Biochemist: What is the target, and where does the binder sit?

Structural biologist: It is an AMIN-like domain-containing (lipo)protein from Corynebacterium, possibly just one domain of it. The site consists mainly of a strand near the N-terminus and a neighboring loop. All structures and binding effects here come from computation, so none should be taken as a measurement.

Biochemist: The target sequence is: MIPIGMIVGNYDDYDQVTINFAGTNTPEWTAEYIDNPTQQGSGRPIKYDGDHALNLYIKNVAMPFEVGRDDPNLSPVPGIGSAVSEVRSGGTFEGQAQFVIGLKDSKHPYKVHTEQNPTRLIIDVQH

The starting minibinder, 76 residues long, is: MTIYIIEYEYNGKIYTAIAKSNSEKVKELRAKIKKAKAKILQIENFNAEDDPELRKKVEKAYKKAIKKLDKLIEEQ

Folding the sequences together gives this model.
Amino acid sequence: MIPIGMIVGNYDDYDQVTINFAGTNTPEWTAEYIDNPTQQGSGRPIKYDGDHALNLYIKNVAMPFEVGRDDPNLSPVPGIGSAVSEVRSGGTFEGQAQFVIGLKDSKHPYKVHTEQNPTRLIIDVQH
Amino acid sequence: MTIYIIEYEYNGKIYTAIAKSNSEKVKELRAKIKKAKAKILQIENFNAEDDPELRKKVEKAYKKAIKKLDKLIEEQ
Repeated sequence: MIPIGMIVGNYDDYDQVTINFAGTNTPEWTAEYIDNPTQQGSGRPIKYDGDHALNLYIKNVAMPFEVGRDDPNLSPVPGIGSAVSEVRSGGTFEGQAQFVIGLKDSKHPYKVHTEQNPTRLIIDVQH
Repeated sequence: MTIYIIEYEYNGKIYTAIAKSNSEKVKELRAKIKKAKAKILQIENFNAEDDPELRKKVEKAYKKAIKKLDKLIEEQ
């Protein structure tokens, strides 16, 4: 399973972030607010657009070379609603992918779930 | 290569605009959508194989989207 894209949508009551995957595994994830996120392994700061950062960690991710793919260079996706300011990749380290969701104003309530066909991780960030 | 797709709504109709990953092209598309008083519904990126035919198709679609947006802006 490898991340291949990101989507930011704007709905009436929430902004939605979707992480798309190639592969059929179910994503295993953790999420937490960390305002000063760092890259896994290197410890370098991750700069983001927003007042707060929701950090998303996804396990059981293959490195691109392990599945015969080029390293996906996912550029940030800007937010279009009142809660999410951007979504960016933090990279993959030892089978764990990191994403940083920048938020406007406050640490908004959020819900996370997964869907299949295609495999995706969906984060609803309430307004 | 990374491709951006922007879905927007104008007068009840849904349109798409596409650009190869380039902050200036994506910024231009967003600015023109705002000028047209259209509503951005979502922005997506994805990584595609770097193929000369796909590059040409994406560039054609980008130019077509700019022309469409320029027309919508003129309606304001």

How do they meet?

Structural biologist: The binder's third strand pairs with the target strand: binder L41, I43, N45 and N47 form backbone hydrogen bonds with target N10, V8, M6 and I4, respectively. The binder's first strand and first helix reach the target loop.

Biochemist: What does N45V do, on that third strand?

Structural biologist: Computed binding goes up sharply. Valine gives up asparagine's side-chain hydrogen bonds to the backbone of target M6 and S75, but keeps the strand pairing and now rests against M6 as well as V77. Elsewhere, binder N47 gains a hydrogen bond to target P72, while binder T2 loses one to N73. A nonpolar, strand-favoring residue probably suits these hydrophobic neighbors better. This becomes the best design so far.

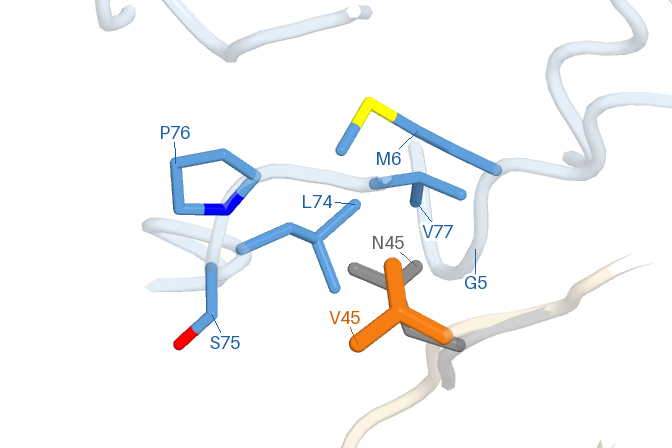
Binder N45V near target M6, L74, S75 and V77, with the old side chain gray, the new one orange and target residues blue. The close-ups each come from a single predicted structure, whose polar contacts are dashed; the description keeps to bonds found in a majority of the models.

Biochemist: What about adding I43V and N47L together?

Structural biologist: That variant comes out far behind in the prediction. Shortening binder I43 loses contact with target I80. Binder L47 pairs with the backbone of target I4 and touches P72, but lacks asparagine's hydrogen bond to P72. Binder R30 also loses its bond to target G79. Either mutation could be responsible, and neither is kept.

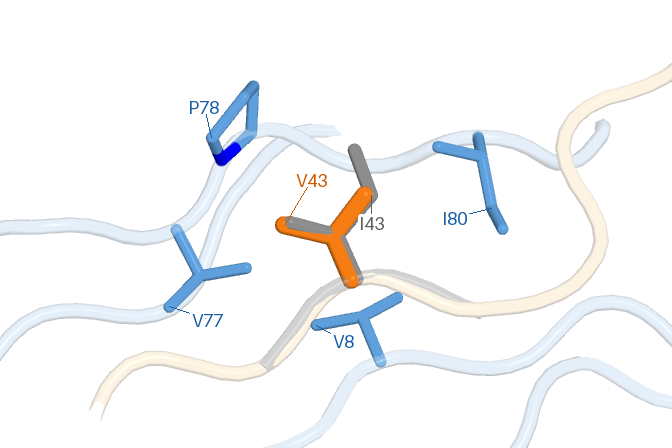
Binder I43V with target V8, V77, P78 and I80.

Biochemist: And T2N with Q42E?

Structural biologist: The pair is expected to help. On the first strand, binder T2 only grazes target S75, whereas asparagine hydrogen-bonds to the backbone of P72 and N73. On the third, E42 keeps glutamine's contact with target I7 and adds a hydrogen bond to Y11. Binder S21, I43 and V45 also gain contacts with the target loop. The new polar bonds plausibly matter, though the credit cannot be divided. Both mutations carry forward.

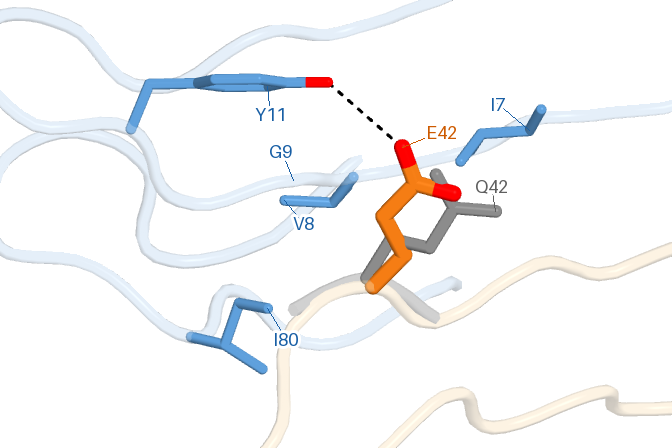
Binder Q42E with target I7, G9 and Y11.

Biochemist: How does V26L fare, in the first helix?

Structural biologist: The modelled interaction gets stronger. Valine makes no lasting contact with the target, while the longer leucine reaches target P78. Covering that nonpolar proline ring probably explains the gain, even though binder I43 loses its own contact there. V26L joins the best design so far.

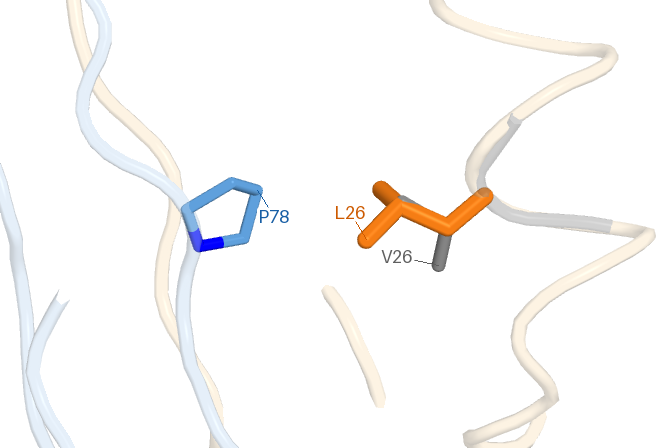
Binder V26L with target P78.

Biochemist: What happens with L41V?

Structural biologist: Computed binding stays about level. Both residues bond to target N10 through the third strand's backbone, so the side chain seems secondary here. Leucine stays.

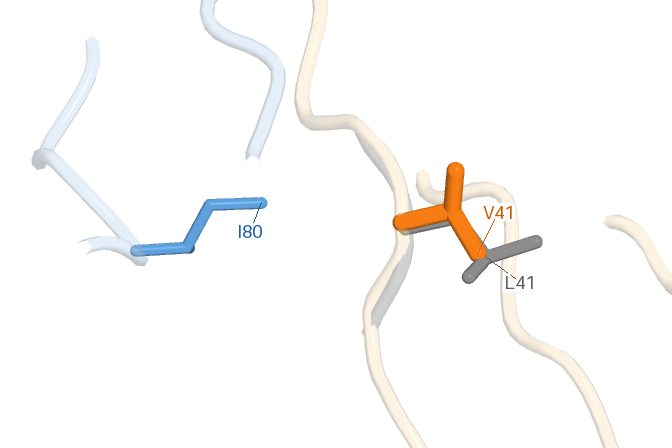
Binder L41V with target I80.

Biochemist: And A19S, on the second strand?

Structural biologist: It is computed to be neutral. Neither alanine nor serine steadily engages the target, so the added hydroxyl finds no partner there. It is not adopted.

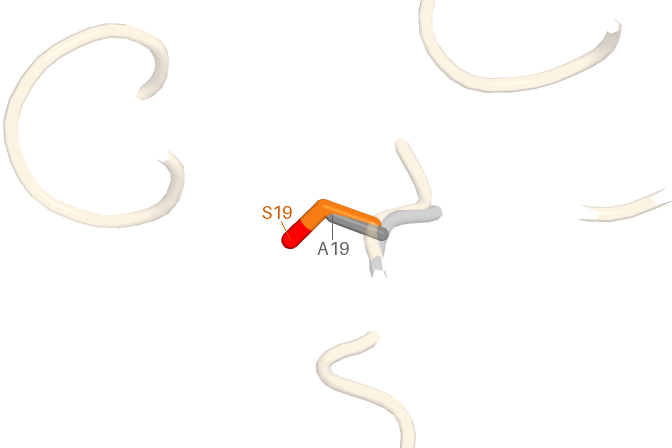
Binder A19S, with no target residue near enough to draw.

Biochemist: Suppose L41V comes with K60E?

Structural biologist: The prediction is essentially a tie. The backbone bond to target N10 persists, and binder position 60, in the second helix, has no stable target contact with either charge. Both mutations are left out.

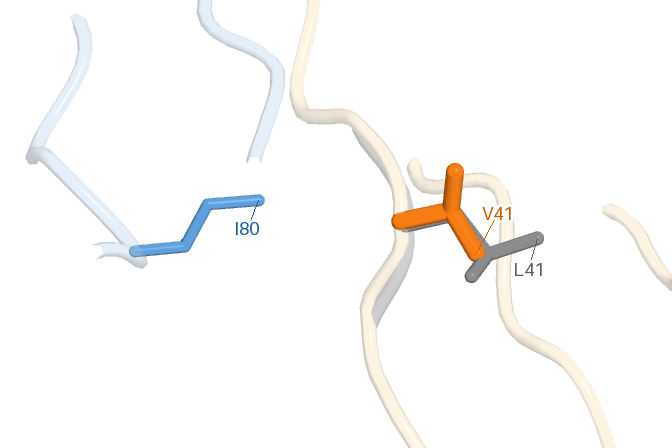
Binder L41V, from the paired variant, with target I80.

Biochemist: What about I40K and P52E?

Structural biologist: Together they are expected to hurt badly. Beforehand, binder I40 on the third strand lies against target I80, while binder P52 in the second helix has no steady partner. The variant cannot be placed reliably on the target, so its contacts are unknown. A charge beside target I80 may be costly, or replacing proline may alter the helix. The pair is discarded.

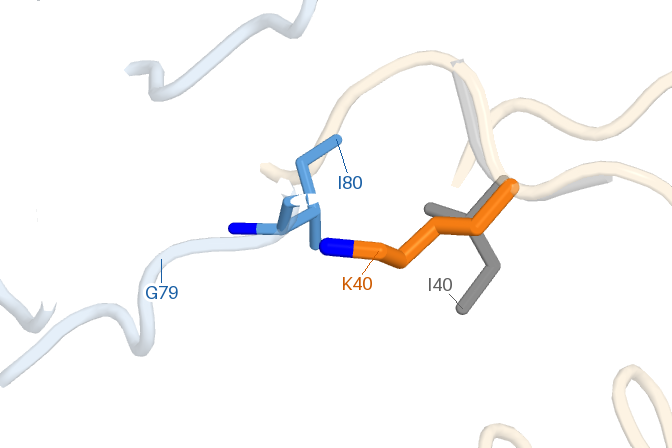
Binder I40K, with the variant laid onto the earlier design's pose, beside target G79 and I80.

Biochemist: What does Y8F do?

Structural biologist: Computed binding hardly moves. This first-strand binder residue makes no consistent target contact with or without its hydroxyl, and tyrosine remains.

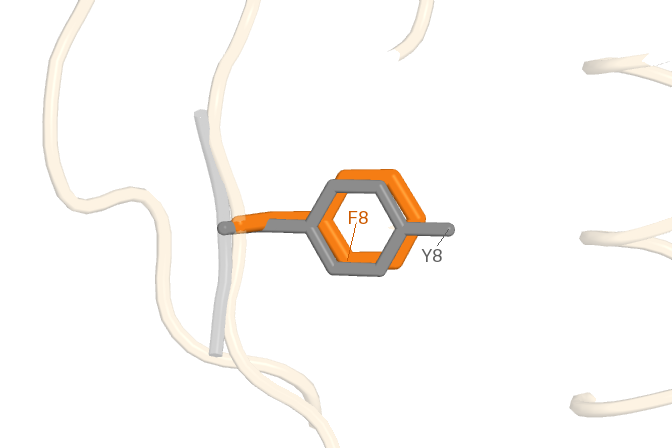
Binder Y8F, with no target residue within drawing distance.

Biochemist: And N47H?

Structural biologist: It comes out about even in the prediction. Histidine keeps the backbone pairing with target I4 and still leans on I4 and P72, but loses asparagine's hydrogen bonds to R69 and the P72 backbone. Those bonds appear dispensable, at least with histidine there. Asparagine is retained.

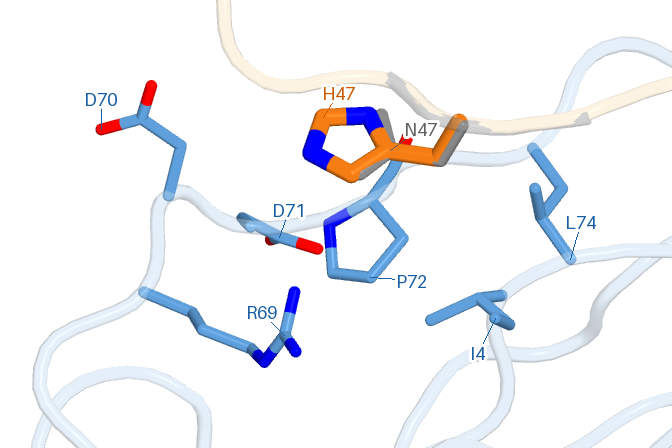
Binder N47H with target I4, R69, P72 and L74.

Biochemist: How about I14T with E74K?

Structural biologist: The modelled interaction is much the same. These binder positions, in the second strand and second helix, have no lasting hold on the target before or after. Neither mutation carries forward.

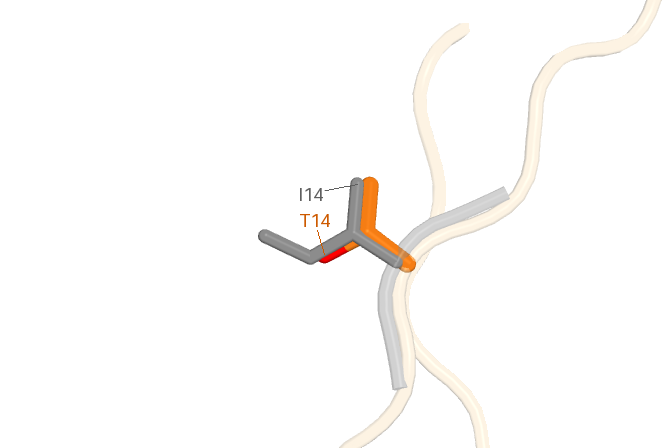
Binder I14T, with no target residue close enough to show.

Biochemist: What happens with L26A?

Structural biologist: Computed binding goes down. Alanine loses leucine's contact with target P78. Valine also falls short of it, which supports the idea that this helix position needs reach. Leucine stays.

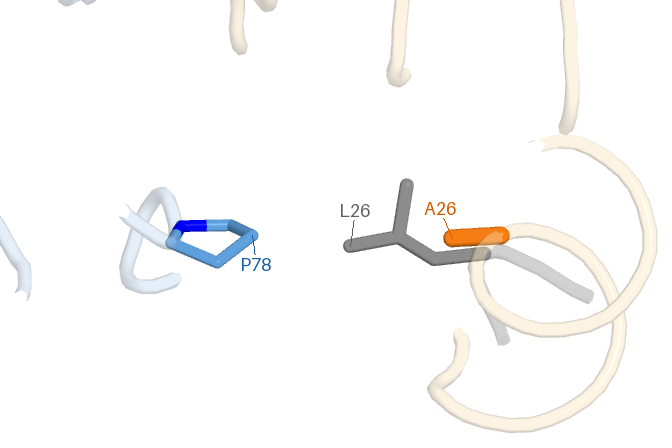
Binder L26A with target P78.

Biochemist: And I43V by itself?

Structural biologist: It is expected to make little difference. Valine loses target I80 but preserves the V77 contact and the backbone bond to V8. The earlier setback therefore probably comes from N47L or from the combination. The best design so far keeps isoleucine.

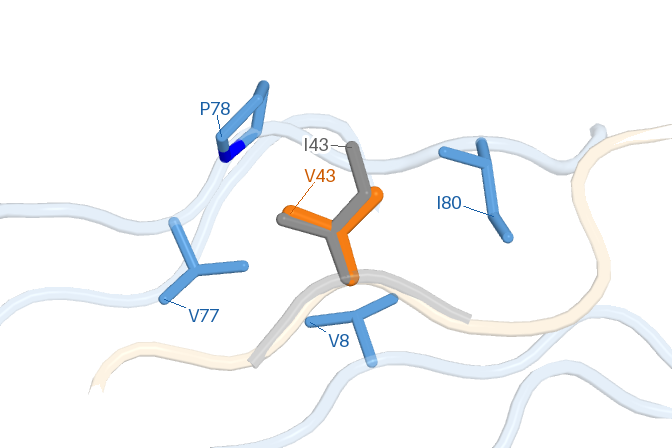
Binder I43V alone, with target V8, V77, P78 and I80.

Biochemist: What does N2D do?

Structural biologist: Computed binding is roughly unchanged. Asparagine bonds to the backbone of target P72 and N73 and touches L74; aspartate instead bonds to the backbone and side chain of S75. One set of polar contacts may substitute for the other. The mutation is not kept.

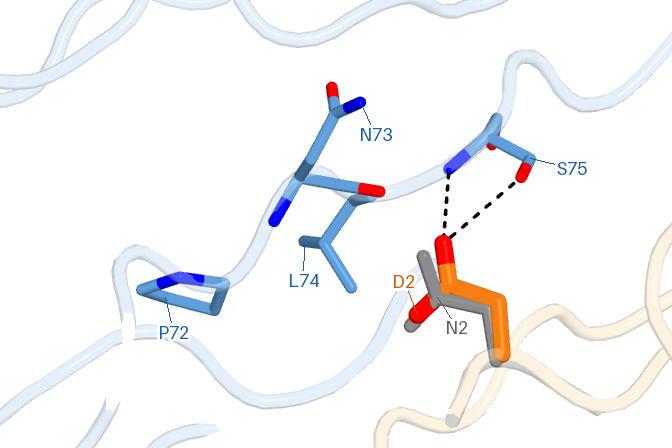
Binder N2D with target P72, N73, L74 and S75.

Biochemist: And F46Y, on the third strand?

Structural biologist: The two designs are about level in the prediction. Phenylalanine sits against target I4, while tyrosine only brushes I4 and G5, and binder N47 loses its bond to target P72. The contacts do not explain why this costs so little. Phenylalanine remains.

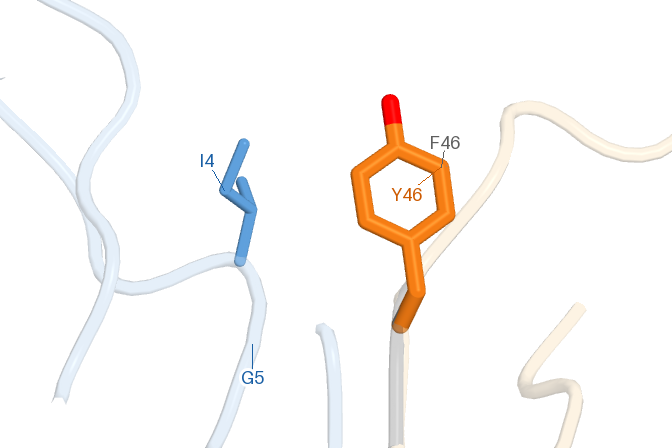
Binder F46Y with target I4 and G5.

Biochemist: How does E44L fare?

Structural biologist: It is computed to be unfavorable. Both third-strand side chains touch target I7. Binder V45 loses contact with target S75, but that also happens in neutral variants, so the contacts offer no clear cause. Glutamate stays.

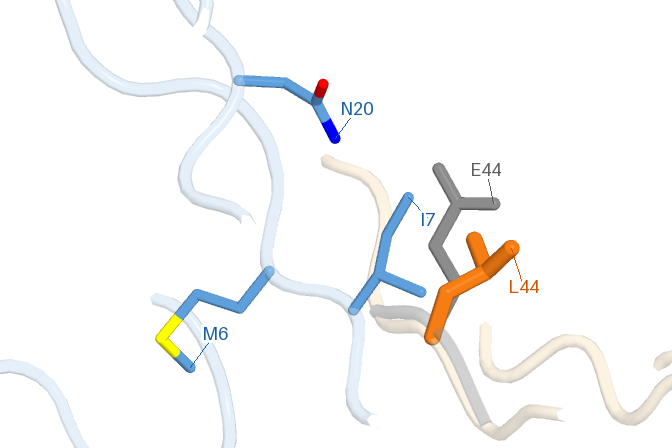
Binder E44L with target M6, I7 and N20.

Biochemist: What about I43T?

Structural biologist: The modelled interaction gets much weaker. Threonine holds neither the backbone bond to target V8 nor the contacts with V77 and I80, and binder N47 loses its bond to target R69. Since the similarly sized valine is tolerated, the likely problem is a hydroxyl among hydrophobic neighbors. The mutation is dropped.

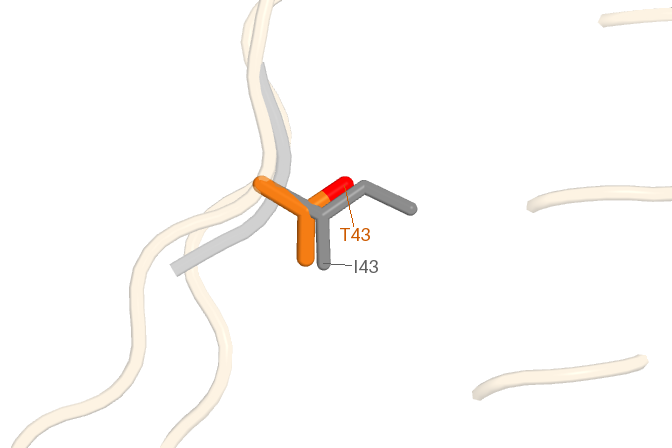
Binder I43T, with the old binder laid onto the new pose and no target residue near enough to draw.

Biochemist: Which design is best overall?

Structural biologist: The one carrying T2N, V26L, Q42E and N45V. It comes out far ahead of the start in the prediction, with a confidently modelled interface. Its sequence is: MNIYIIEYEYNGKIYTAIAKSNSEKLKELRAKIKKAKAKILEIEVFNAEDDPELRKKVEKAYKKAIKKLDKLIEEQ

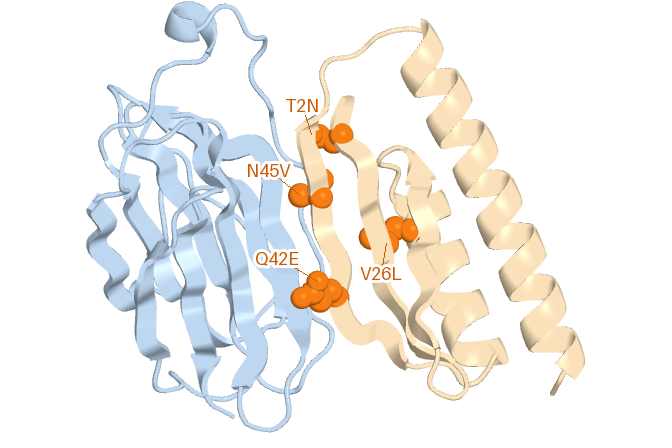
The final complex, with the target pale blue, the binder pale orange and side chains that differ from the start as orange spheres.

Biochemist: So what does this target want from a binder?

Structural biologist: The predictions favor a strand paired to the target's through binder positions 41, 43, 45 and 47, with nonpolar, beta-branched side chains facing target V77: valine at 45 and isoleucine or valine at 43. Binder position 26 does best with leucine's reach to target P78. Around that core, they favor polar binder residues: asparagine or aspartate at 2 together with glutamate at 42, glutamate at 44, and asparagine or histidine at 47.

They disfavor polar side chains at binder 43 or 45, short ones at 26, and leucine at 44. Lysine at 40 and leucine at 47 are also suspect, although each appears only alongside another mutation.